# Designing a minibinder against a DUF7282 domain

A tryptophan sits on a strand of the target, a DUF7282 domain-containing protein, with a proline and a histidine nearby. A 67-residue minibinder covers this site. Every structure and outcome here is computed, not measured in a laboratory.

Target sequence: MMTKFMASAFVSATLLAGASLAQADMHPQVWADDQSTANGTVSAEKVMANSNGWLVVHRTDDSMKPGPVVGHAPLKKGKNMDVTALLTEDVSSGDQLMLMVHSEEGGMETGVFEYTLGASEDGPIKMDGNLVMTTITAQ

Starting binder: MKILYFRVNQKTLEPEIIEADSVFDDELIEYYFNYAKTLIKIAKKKGLKIKEVIIKEDGSILIEFLN

In silico complex, binder last:
């Protein structure tokens, strides 16, 4: 008969320790649709982030190059639902916005967004050489 | 539901923690607290007053303004 000391099967459950399964969850991506910005906000329906970071709202155009930042919102590691950014300026119907994942790393203070174009602090995340973002048109 | 709830003190323009459910660890609380301070600054420049900021465990963010 097995004794209580056969809890060595419990020790064998060290398989719960040291597994690097967290990286399988870290497929960063942004989901957002065209939407009205008349209330001064813009939202991503869902964002997957592989670290604490930022959803950053850039102006853009048909060139699909990120322009000036006009808003940001925090991302926690993992799944983020209904991420809403307060826009720093008016965005007109027909304007194009790029919602992009940026890192938190390199900032001076946790929870403080420090990015400027060309700066290394809180810069954009790339996956396989591509920016993690989606483009929307303000309605 | 599980939330992190900031009310904005209108005299100091600082967020105050009203509720922080245990799913929000100290690092996340600091992260969102500092963001709430930034939101207050942005809103002030736009002539808006923030009443409260609520973060849900799913990462969604509700910003309530004063009329």
């Amino acid at each position: 008969m097995m004794t209580k000391f056969m809890a060595s099967a419990f020790v064998s459950a060290t398989l719960l320790a040291g597994a690097s399964l967290a990286q399988a969850d870290m497929h960063p991506q942004v989901w957002a649709d065209d939407q009205s910005t008349a209330n001064g906000t813009v939202s991503a329906e869902k964002v997957m982030a592989n670290s604490n970071g930022w959803l950053v709202v850039h102006r853009t155009d048909d060139s699909m190059k990120p322009g000036p930042v006009v808003g940001h919102a925090p991302l926690k590691k993992g799944k983020n639902m209904d991420v809403t950014a307060l826009l720093t300026e008016d965005v007109s119907s027909g304007d194009q916005l790029m919602l992009m994942v940026h890192s938190e790393e390199g900032g001076m203070e946790t929870g403080v967004f420090e990015y400027t174009l060309g700066a290394s602090e809180d810069g954009p995340i790339k996956m396989d050489g591509n920016l993690v973002m989606t483009t929307i048109t303000a309605q | 539901m599980k939330i992190l709830y900031f009310r904005v003190n209108q005299k100091t323009l600082e967020p105050e923690i009203i509720e922080a459910d245990s799913v929000f660890d100290d690092e996340l609380i600091e992260y969102y607290f500092n963001y709430a301070k930034t939101l207050i600054k942005i809103a002030k420049k736009k002539g808006l007053k923030i009443k409260e900021v609520i973060i849900k465990e799913d990462g969604s963010i509700l910003i309530e303004f004063l009329n």

The binder's first helix lies across target W54 and P74 and extends to L86, while its fourth strand and the preceding loop meet target M81. Each step mutates the parent sequence, meaning the best binder so far.

## Step 1: L39N and D58W

Binder L39, on the helix, rests against target L86, and loop residue D58 shares a backbone hydrogen bond with target M81. What do L39N and D58W do?

Prediction: Computed binding goes down sharply, and the binder cannot be placed reliably. Lost hydrophobic contact or a crowded loop could be responsible.

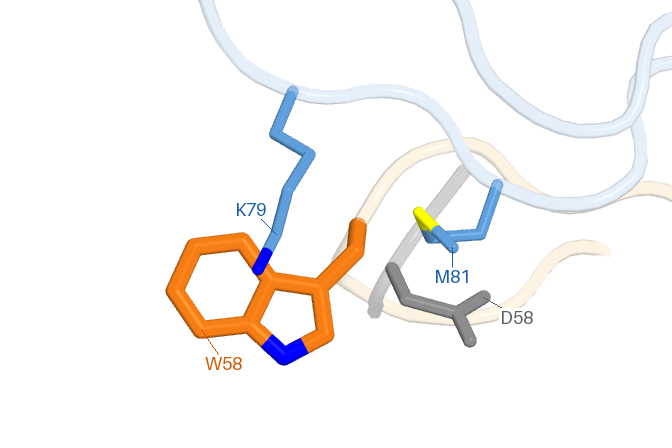
D58W near target K79 and M81, with the old side chain gray, the new one orange and target residues blue. Each close-up shows one of several predicted models, with close polar atoms joined by dashes; some don't hold up in repeat predictions, and the text doesn't count them.

## Step 2: E57S

Binder E57, in the loop, grazes target K76. Does E57S matter?

Prediction: The mutation is predicted to be neutral and is not kept. Serine grazes K76 too, suggesting that the negative charge adds little.

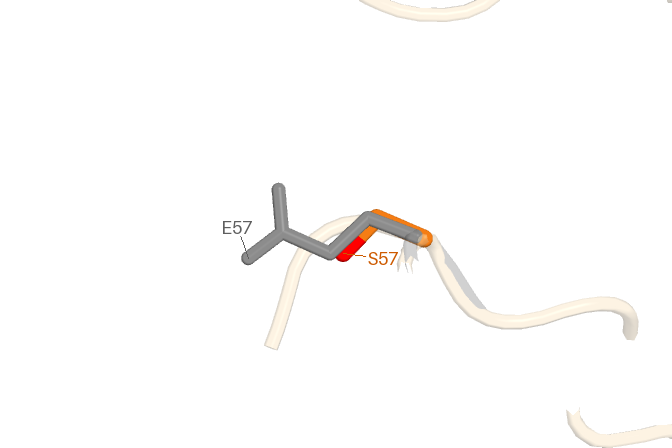
E57S, with no target residue close enough to draw.

## Step 3: K46V and G59T

Binder K46, on the helix, hydrogen-bonds to the backbone of target L87; strand residue G59 brushes target K76, N80 and M81. How do K46V and G59T fare?

Prediction: The pair comes out far behind, with no dependable modelled complex. Valine lacks lysine's hydrogen-bonding group, and threonine may not fit glycine's space.

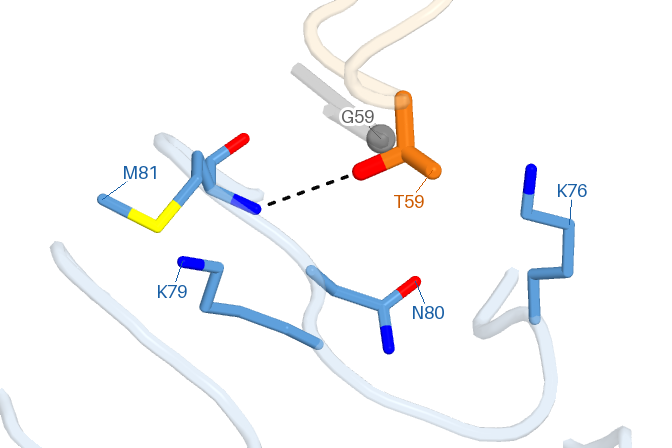
G59T with target K76, K79, N80 and M81.

## Step 4: Y31F

Binder Y31, on the helix, nestles among target N52, G53, W54, P74, E104, T110 and G111, hydrogen-bonding to the G53 and L75 backbone. What follows from Y31F?

Prediction: This is a much better predicted binder and becomes the parent sequence. Phenylalanine gives up those hydrogen bonds but keeps most neighbors and lies against L75, while binder E30 reaches target T110. The hydroxyl may cost more to bury than its bonds repay.

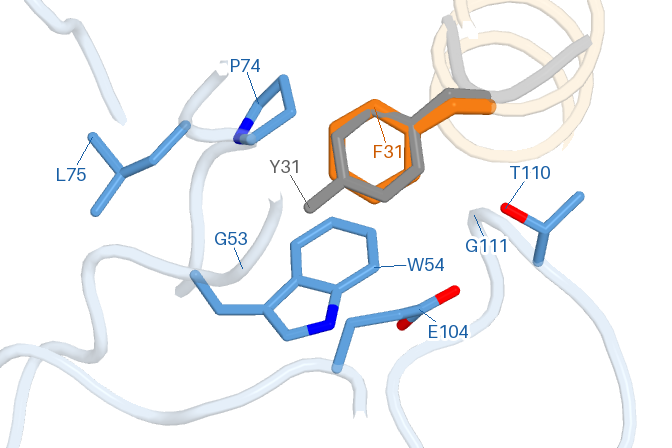
Y31F among target residues including G53, W54, P74 and L75.

## Step 5: L28I and N34Q

On the binder's helix, L28 skims target N52 and K76, while N34 hydrogen-bonds to the backbone of target T110. What about L28I with N34Q?

Prediction: The pair is predicted to be strongly deleterious. Q34 touches target G111 but loses the hydrogen bond, and binder F31 leaves target N52 and L75. Glutamine may be too long, though isoleucine could share the blame.

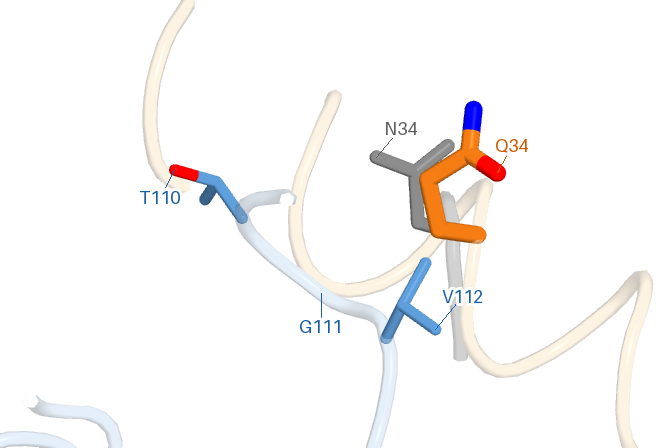
N34Q with target T110, G111 and V112.

## Step 6: I42E

Binder I42, on the helix, leans on target L86 and T88. What is the effect of I42E?

Prediction: Computed binding goes down. Glutamate finds no lasting partner, and binder L39 and K46 lose their packing against target L86 and L87. A charge probably suits this hydrophobic patch poorly.

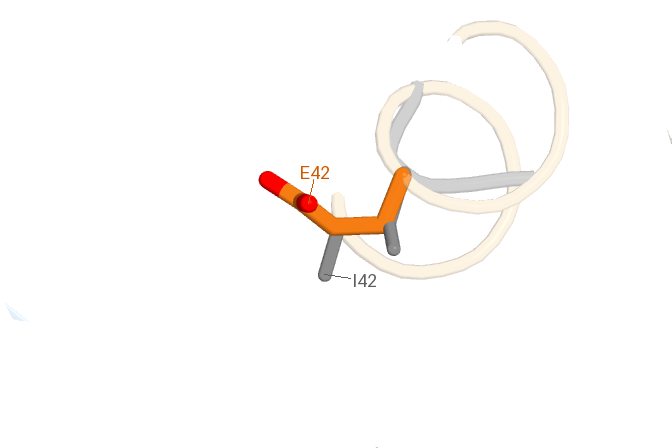
I42E, with the old binder overlaid on the new pose and no target residue near enough to draw.

## Step 7: Y35F and S60M

Binder Y35, on the helix, covers target W54, H72, A73 and P74; strand residue S60 meets target M81 and D82. How do Y35F and S60M compare?

Prediction: The result is a poorer predicted binder. Both positions keep their partners, so the contacts do not explain the decline.

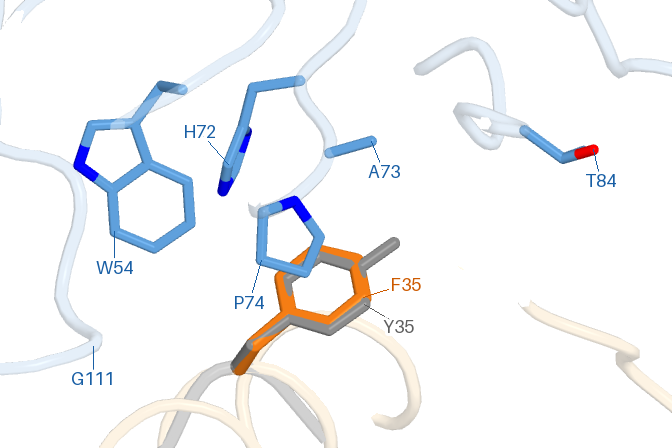
Y35F with target W54, H72, A73, P74, T84 and G111.

## Step 8: L39W and A43L

Binder L39 rests against target L86, which A43, a helical turn along, only brushes. What happens with L39W and A43L?

Prediction: The design comes out behind in the prediction. Both new residues only graze the target, and binder K46 loses its hydrogen bond to target L87. The added bulk may prop the helix away.

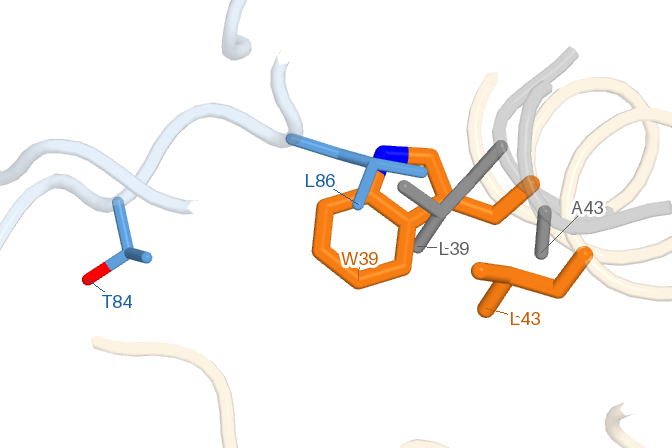
L39W and A43L with target T84 and L86.

## Step 9: F31G and Y35F

Binder F31 and Y35 both lie against target W54 and P74. Where do F31G and Y35F lead?

Prediction: Computed binding falls steeply. G31 merely skims target M108 and G111, while F35 loses W54 and its backbone bond to G111. Removing the ring at 31 probably leaves a gap, though the pair is not separated.

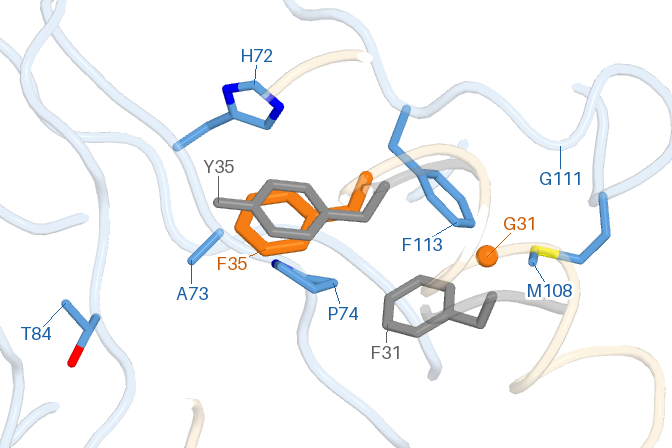
F31G and Y35F near target residues including P74, M108 and G111.

## Step 10: E27G

Binder E27, on the helix, lightly touches target N52. What does E27G change?

Prediction: The design comes out level in the prediction, and the parent sequence stays. Glycine loses the touch, which apparently contributes little.

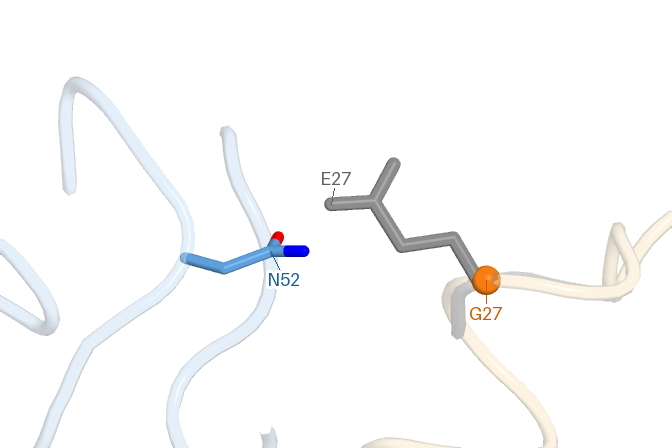
E27G with target N52.

## Step 11: L28P and Y35I

Binder L28 skims target N52 and K76, while Y35 covers target W54 and P74. How do L28P and Y35I perform?

Prediction: This is a far poorer predicted binder, with no trustworthy placement. Proline may disturb the helix, and isoleucine lacks a flat aromatic face; either could matter.

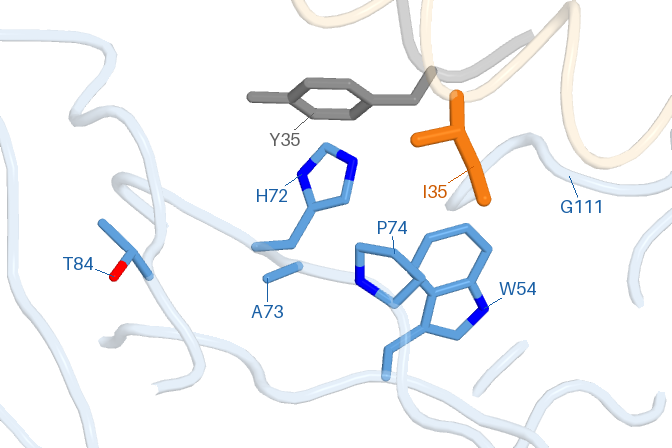
Y35I with target residues including W54, H72 and P74.

## Step 12: D58I and G59Y

Binder D58 forms a backbone bond with target M81, and G59 sits close by. What comes of D58I and G59Y?

Prediction: The pair is predicted to be deleterious. The binder shifts: Y59 meets target K76, I58 loses M81 and grazes target A17, and F31 sheds several contacts. This turn may have little room for bulk.

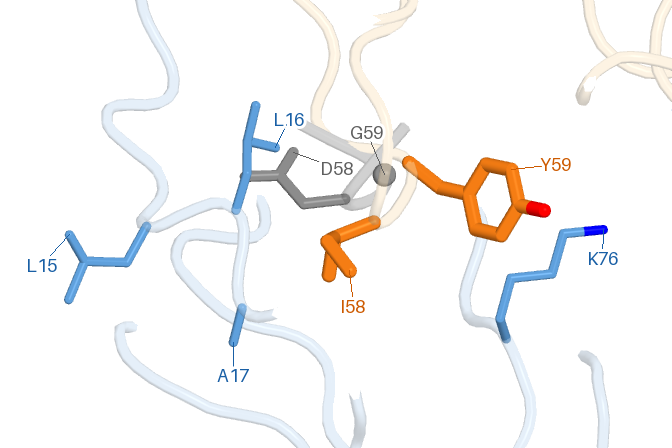
D58I and G59Y with target L15, L16, A17 and K76, the old binder overlaid on the new pose.

## Step 13: F31N and I42L

Binder F31 sits against target W54 and P74, and I42 against target L86 and T88. What do F31N and I42L bring?

Prediction: Computed binding drops heavily. L42 keeps its partners, but N31 trades all its packing for a hydrogen bond to target E104, and binder Y35 loses W54. The missing ring is the likelier cause.

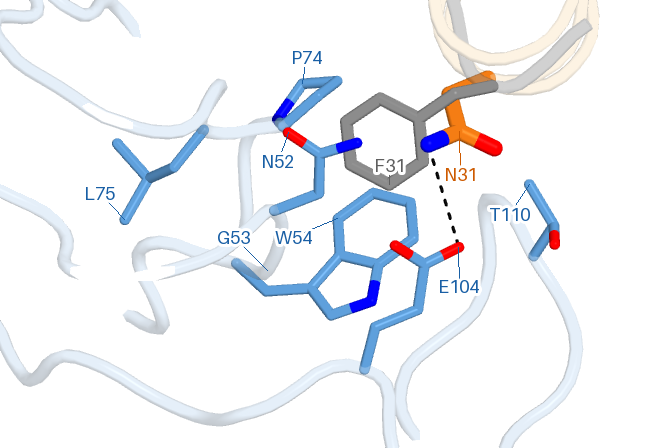
F31N with target residues including W54, P74 and E104.

## Step 14: F31W and Y35F

Binder F31 and Y35 share target W54 and P74. What is the result of F31W with Y35F?

Prediction: The design comes out far behind in the prediction. W31 keeps most neighbors, but F35 loses W54 and the backbone bond to target G111. The larger ring may displace F35, which retains both beside F31 in step 7.

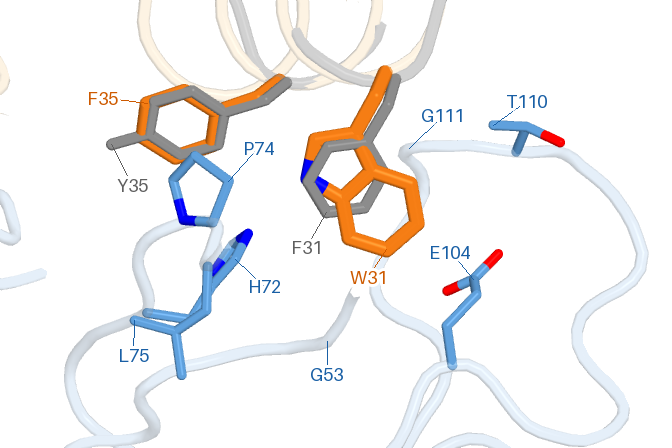
F31W and Y35F with target residues including H72, P74 and G111.

## Step 15: F31Y and S60N

Binder F31 touches target G53 and L75, among others, while S60 lies against target D82. How about F31Y with S60N?

Prediction: Computed binding goes down markedly. Y31 regains its hydrogen bonds to the G53 and L75 backbone but packs less widely, and N60 adds a bond to the D82 backbone. Step 4 suggests the hydroxyl is responsible, though N60 may contribute.

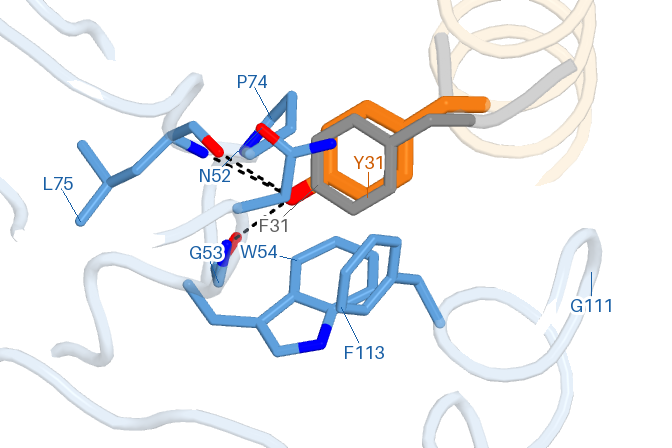
F31Y with target residues including G53, W54, P74 and L75.

## Step 16: E19K and Y35W

Binder E19, on the second strand, makes no lasting target contact; Y35 covers target W54, H72, A73 and P74. What do E19K and Y35W do?

Prediction: The pair is predicted to be beneficial, and both mutations are kept. W35 leaves H72 and A73 but holds W54, P74 and the backbone bond to target G111. Binder L28 settles against target K76, and I61 gains a backbone bond to target D82. The broader ring may seat the binder better, but a contribution from K19, still out of contact, cannot be excluded.

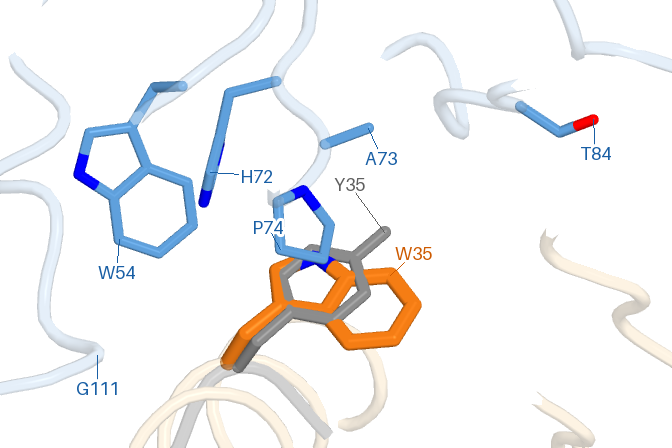
Y35W with target W54, H72, A73, P74, T84 and G111.

## What the target wants

The best design carries E19K, Y31F and Y35W. It is a much better predicted binder than the start, with a confidently modelled interface.

Final binder: MKILYFRVNQKTLEPEIIKADSVFDDELIEFYFNWAKTLIKIAKKKGLKIKEVIIKEDGSILIEFLN

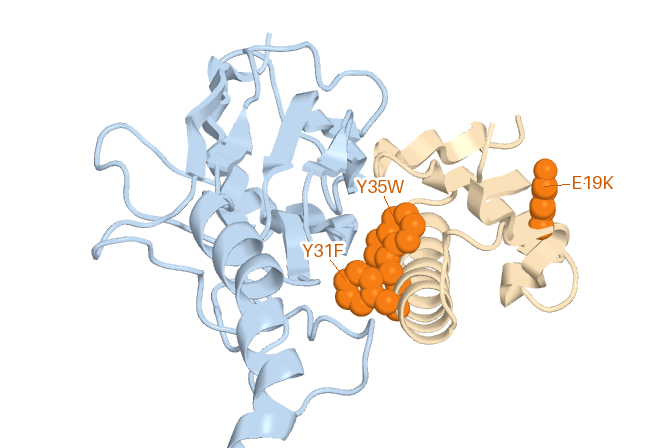
The final complex, with the target pale blue, the binder pale orange and side chains that differ from the start as orange spheres.

The predictions favor two aromatic binder residues over target W54 and P74: phenylalanine at 31, the only gain traced to a single mutation, and probably tryptophan at 35. They also favor hydrophobic L39 and I42 against target L86, with N34 and K46 hydrogen-bonding to the backbone of target T110 and L87. Binder D58, S60 and I61 supply backbone bonds to target M81 and D82, while positions 27 and 57 tolerate the small replacements tried.

The predictions argue against a hydroxyl at binder position 31 and a negative charge at 42. Evidence from paired mutations also discourages losing or enlarging the ring at 31, lengthening N34, and adding bulk at 39 and 43 or at 58 and 59.